Target, the transcriptional regulator CtsR from Staphylococcus aureus: MHNMSDIIEQYIKRLFEESNEDVVEIQRANIAQRFDCVPSQLNYVIKTRFTNEHGYEIESKRGGGGYIRITKIENKDATGYINHLLQLIGPSISQQQAYYIIDGLLDKMLINEREAKMIQAVIDRETLSMDMVSRDIIRANILKRLLPVINYY

Starting minibinder: VTIEDLRELHRAFAEMFANGEKISEAEIKLLFAWMSELEDADGEYAEEIDAIYEFLADYEDSQ

The predicted pose of the binder on its target:
Amino acid sequence: MHNMSDIIEQYIKRLFEESNEDVVEIQRANIAQRFDCVPSQLNYVIKTRFTNEHGYEIESKRGGGGYIRITKIENKDATGYINHLLQLIGPSISQQQAYYIIDGLLDKMLINEREAKMIQAVIDRETLSMDMVSRDIIRANILKRLLPVINYY
Amino acid sequence: VTIEDLRELHRAFAEMFANGEKISEAEIKLLFAWMSELEDADGEYAEEIDAIYEFLADYEDSQ
Repeated sequence: MHNMSDIIEQYIKRLFEESNEDVVEIQRANIAQRFDCVPSQLNYVIKTRFTNEHGYEIESKRGGGGYIRITKIENKDATGYINHLLQLIGPSISQQQAYYIIDGLLDKMLINEREAKMIQAVIDRETLSMDMVSRDIIRANILKRLLPVINYY
Repeated sequence: VTIEDLRELHRAFAEMFANGEKISEAEIKLLFAWMSELEDADGEYAEEIDAIYEFLADYEDSQ
């Protein structure tokens, strides 16, 4: 957990904790200077660690200094968050989108690390060794069955 | 750096990952640097760069 992407992710999460706000605004230049990283690394962190599946909305503005606005999607309880995730899951889901959902569940302490690893192993493309279309459909069905169970226990 | 250069680098790294080979920190840094150059082309290669981000996330999860 000590690569640059992890460090940037933790920094952004810390900004939310310190402000007690649902909105954080980040200047791209400040991140680049603070972490001595190229712009694509920040974009990578935002697009892979702060997705709708993780419970965030991103607004990116250019010009005038270039900033990224990250808004936490407000959910009053675990049931609201689980329902949000069920809406995001369509008739199929890629492994990456599924992993984002699992990351979000872990971040909200709805599952622990062991549970996250177990779910990942079940839905992994190596486990679901079939054509990509069928695999993604079955993966979605598994998650749709799993998510309500998480909410009840 | 051209889009073809980025495609070749991505393909090479994807092959390394498929073979169980580790991609070095320097190689990953190079990939980010090349994406940064092409990402400034303002959306022209957004889908390809997003695919590379997905690859990196998969690789990172496997480590």

All structures and binding outcomes here are computed predictions, not laboratory measurements.

## Candidate 1: E39M

The starting design is the first reference. Its loop residue E39 hydrogen bonds to target N43. What happens with methionine in its place?

Result: The candidate ranks worse and is dropped. Its pose is uncertain, but methionine cannot match a carboxylate as a hydrogen-bond acceptor, so losing the link to N43 is a plausible cause.

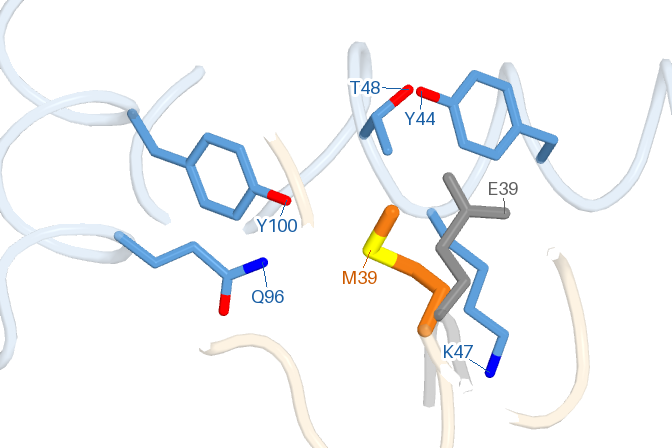
E39M with the old binder overlaid on the new pose, showing the old side chain in gray, the new in orange, and target Y44, K47, T48, Q96 and Y100 in blue. Here and below, any dashes link polar atoms that lie close in one sampled model; the text counts only contacts that most of the models share.

## Candidate 2: E60Y

E60, in binder helix 3, hydrogen bonds to target Y44 and forms a salt bridge with target R49. How does tyrosine compare?

Result: The modelled interaction gets weaker, so E60 stays. No reliable pose emerges. Tyrosine can hydrogen bond but is uncharged, suggesting that the pairing with R49 matters.

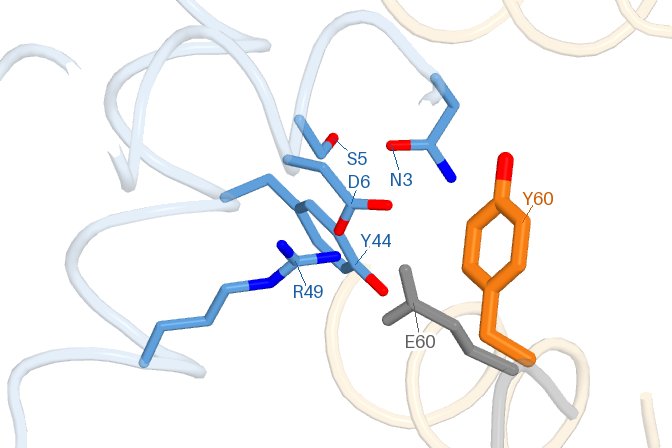
E60Y with target N3, S5, D6, Y44 and R49.

## Candidate 3: S36Y

S36, in binder helix 2, rests against target V38 and hydrogen bonds to both the backbone and side chain of target S40. What follows from a mutation to tyrosine?

Result: S36Y ranks worse and is discarded. The binder cannot be placed confidently. Tyrosine's hydroxyl probably reaches too far to reproduce serine's close bonds, and its ring may crowd the site.

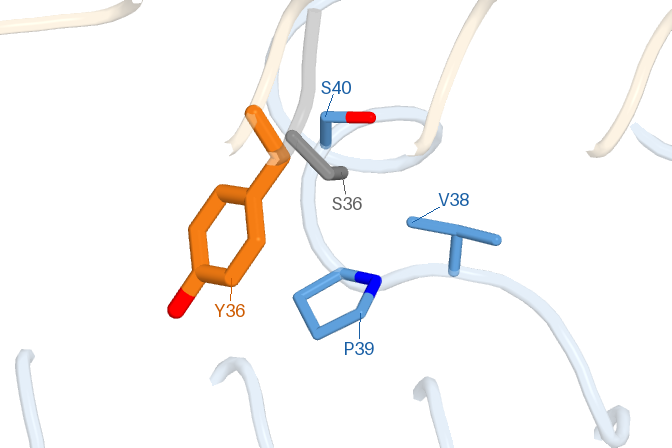
S36Y with target V38, P39 and S40.

## Candidate 4: Y53L

Y53, in binder helix 3, lies against target N43, Y44 and K47 and hydrogen bonds to the target's S40 backbone. How does leucine fare here?

Result: It ranks worse, leaving the reference unchanged. The new contacts are uncertain. Leucine is still hydrophobic, but its shorter, branched shape may cover this surface less well than a flat ring.

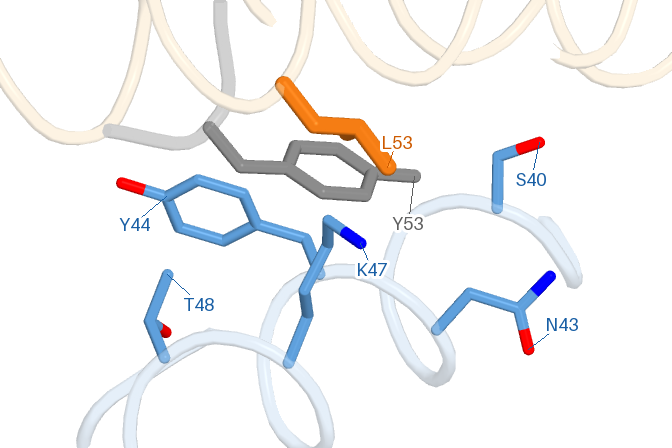
Y53L with target S40, N43, Y44, K47 and T48.

## Candidate 5: M35Y

M35, in binder helix 2, only grazes target S40. What does tyrosine do at this position?

Result: The modelled interaction weakens, and M35 is retained. With no dependable pose, the contacts offer no explanation. A rigid ring might fit poorly where flexible methionine sits.

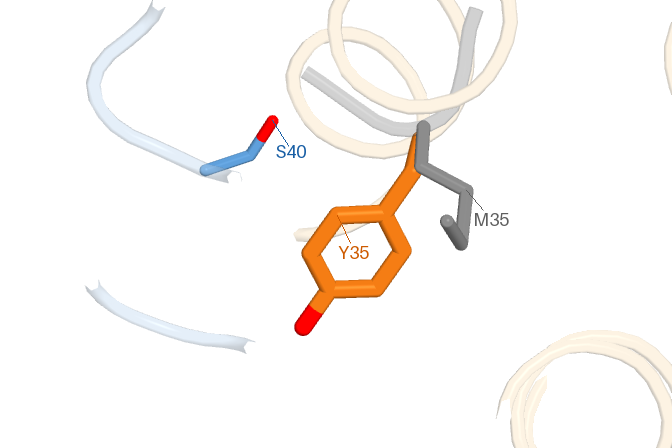
M35Y with target S40.

## Candidate 6: A57Q

A57, in binder helix 3, hydrogen bonds through its backbone to target Y44. What is the effect of glutamine?

Result: This candidate ranks worse and is set aside, with its binding geometry unresolved. Glutamine has the same backbone groups, so the likelier problem is a long side chain where the proteins approach closely.

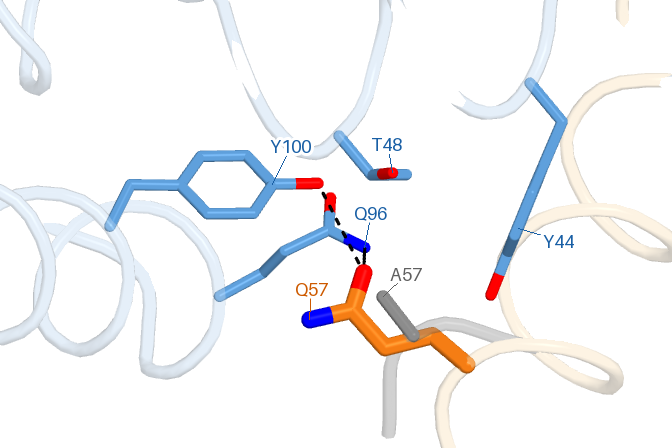
A57Q with target Y44, T48, Q96 and Y100.

## Candidate 7: D61W

D61, near the end of binder helix 3, makes only marginal contact with target Y99. How does the design respond to tryptophan?

Result: The modelled interaction gets stronger, and D61W enters the reference. W61 packs against target Y99, I102, D103 and Q120. Its broad ring probably buries surface that aspartate cannot reach, and removing a negative charge near D103 may also help.

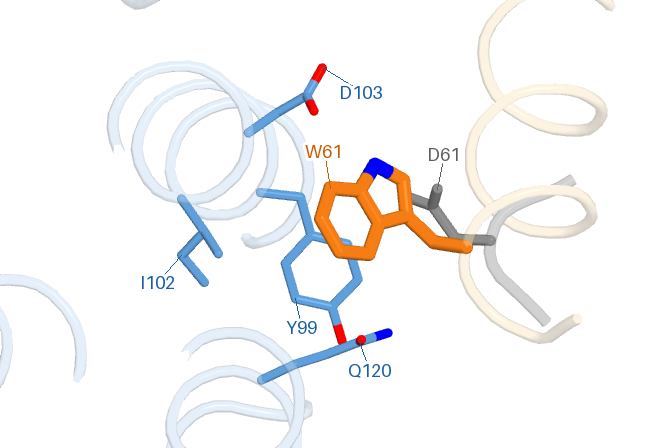
D61W with target Y99, I102, D103 and Q120.

## Candidate 8: A57S

In the D61W reference, the binder's A57 backbone still bonds to target Y44. What changes with serine?

Result: The ranking is about the same, so alanine stays. S57 keeps the backbone bond and adds a hydrogen bond to target Q96. Among other shifts, binder K29 gains a salt bridge with target D36, while binder Y53 loses its bond to target S40 and binder W61 loses contact with target I102. Gains and losses may cancel. Serine's small size probably explains why it is tolerated where glutamine is not.

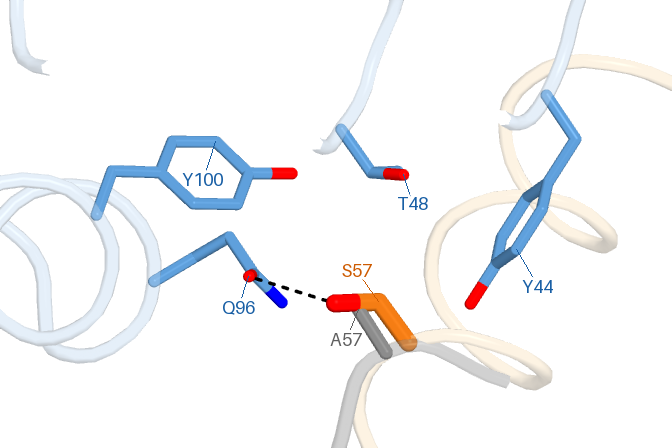
A57S with target Y44, T48, Q96 and Y100.

## Candidate 9: M35N

Binder M35 brushes target S40 from helix 2. What happens with the shorter, polar asparagine?

Result: M35N ranks far worse and is dropped. There is no trustworthy pose, and so slight a contact does not explain the loss. Since tyrosine also ranks worse, methionine may support the binder's own fold, which asparagine, a poor helix former, could unsettle.

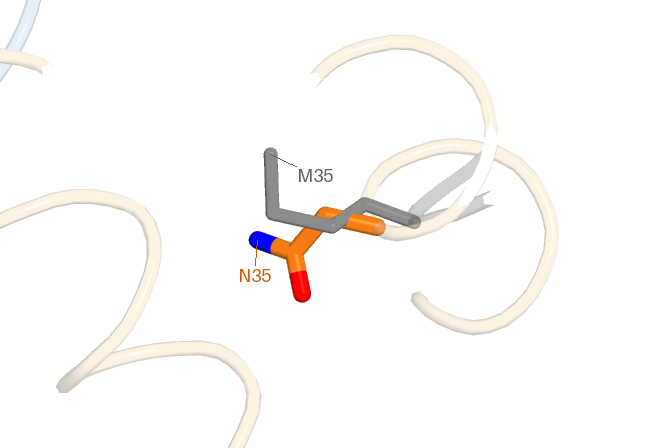
M35N with the old binder overlaid on the new pose and no target residue near enough to draw.

## Candidate 10: E60F

Binder E60, in helix 3, both packs against and hydrogen bonds to target Y44, while pairing with target R49. How does phenylalanine compare?

Result: The modelled interaction is weaker, and the reference stands. F60 still touches Y44 but makes neither polar interaction. Elsewhere, contacts appear with target R62 and G63, while others disappear, including the bond from binder A57 to Y44. Both aromatic replacements rank worse, which points to a need for the carboxylate.

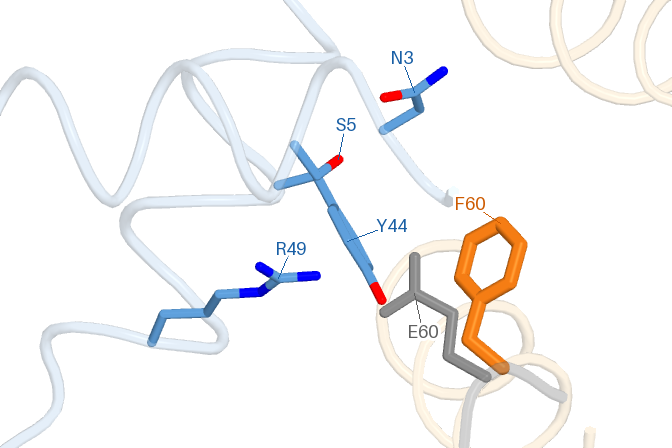
E60F with target N3, S5, Y44 and R49.

## Candidate 11: D58E

D58, in binder helix 3, pairs with target R125 in the starting model, but in the current reference it merely skims target Q96. What does glutamate, one methylene longer, do?

Result: D58E ranks better and joins D61W in the reference. E58 forms a salt bridge with R125 and a hydrogen bond to target Q95. The charge is unchanged, so added reach is the likely reason.

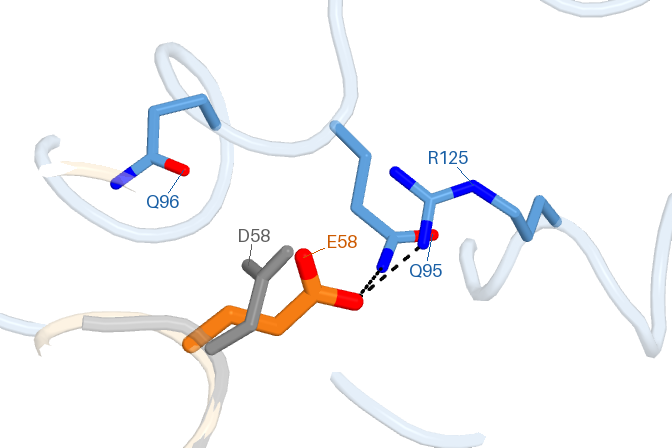
D58E with target Q95, Q96 and R125.

## Candidate 12: Y53F

Binder Y53, in helix 3, contacts target N43, Y44 and K47 and bonds to the backbone of target S40. What happens when mutation to phenylalanine removes its hydroxyl?

Result: The modelled interaction strengthens, and Y53F is carried forward. F53 keeps the same packing partners without the hydrogen bond. Taken with Y53L, this suggests that the ring is what matters. The hydroxyl's bond may not repay the cost of taking it out of water.

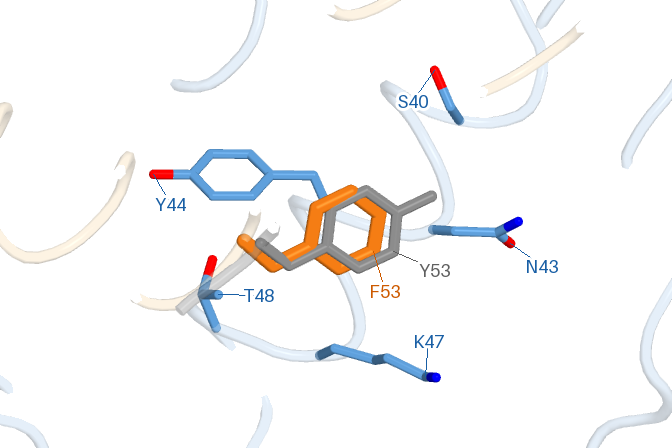
Y53F with target S40, N43, Y44, K47 and T48.

## Candidate 13: A46D

A46, in binder helix 3, lightly touches target R62. How does aspartate affect the ranking?

Result: It is essentially unchanged, and the mutation is not kept. D46 does form a salt bridge with R62, but competition from water may leave that pair with little net value.

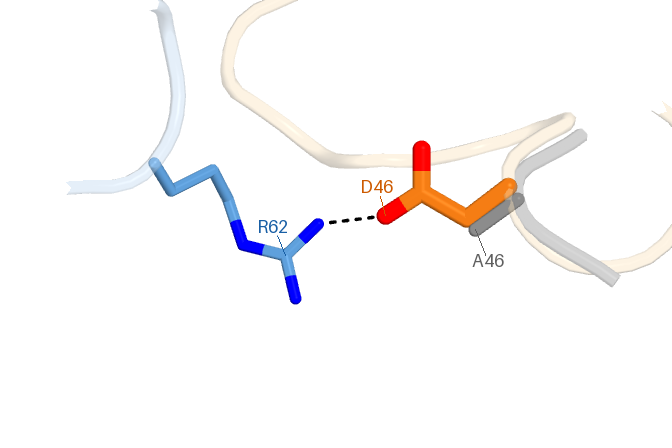
A46D with target R62.

## Candidate 14: F32Y

F32, in binder helix 2, sits against target S40, Q41 and Y44, and its backbone hydrogen bonds to S40. What comes of adding a hydroxyl to its ring?

Result: The candidate ranks far worse, so F32 remains. The binder adopts a different pose, with Y32 against target Y44, K47 and T48. The original site may have no room or bonding partner for the hydroxyl.

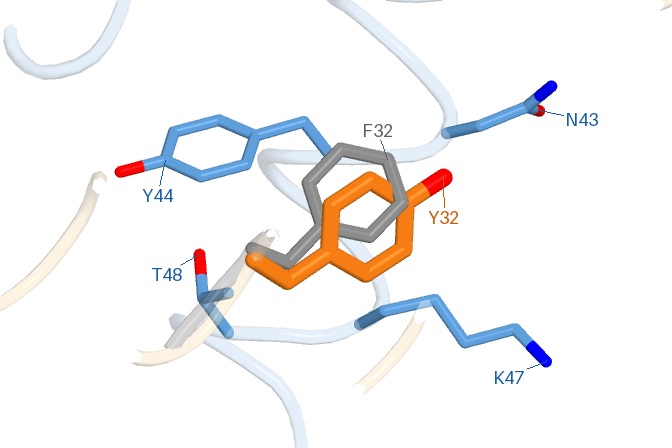
F32Y with the old binder overlaid on the new pose, alongside target N43, Y44, K47 and T48.

## The final design

The best design carries Y53F/D58E/D61W. It ranks far better than the start, and its interface is predicted with confidence.

Final sequence: VTIEDLRELHRAFAEMFANGEKISEAEIKLLFAWMSELEDADGEYAEEIDAIFEFLAEYEWSQ

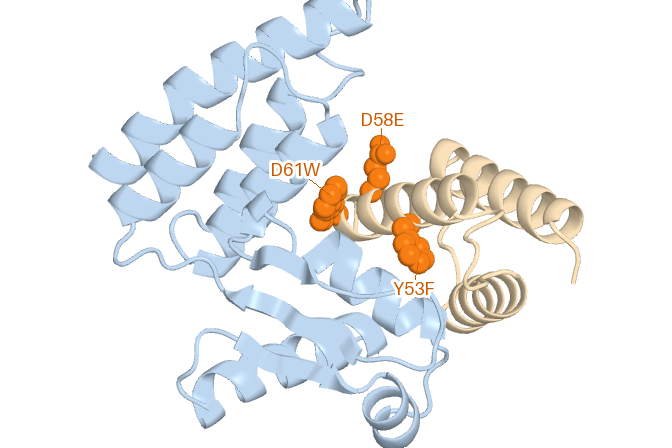
The final complex, with the target in pale blue, the binder in pale orange and the Y53F/D58E/D61W side chains as orange spheres.

## What CtsR wants from a binder

The predictions favor hydrophobic packing around target Y44, supplied by binder F32, F53 and L56, with phenylalanine preferred to tyrosine at both 32 and 53. Around this center, they favor well-matched polar groups: binder S36 for target S40, binder E39 for target N43, and binder E60 for target Y44 and R49. Binder D50 also pairs with target K47, though neither it nor L56 is tested by mutation.

Toward the end of binder helix 3, the models favor a small residue at 57, a glutamate at 58 that reaches target R125, and tryptophan at 61. In the final model, W61 lies against target Y99 and Y100, and its backbone bonds to target K117.

The predictions argue against bulky residues at binder positions 36 and 57, removing the ring at 53, trading the acids at 39 and 60 for hydrophobic or aromatic groups, and assuming that M35 is free to change because it scarcely meets the target. An extra hydrogen bond or salt bridge does not by itself ensure stronger predicted binding.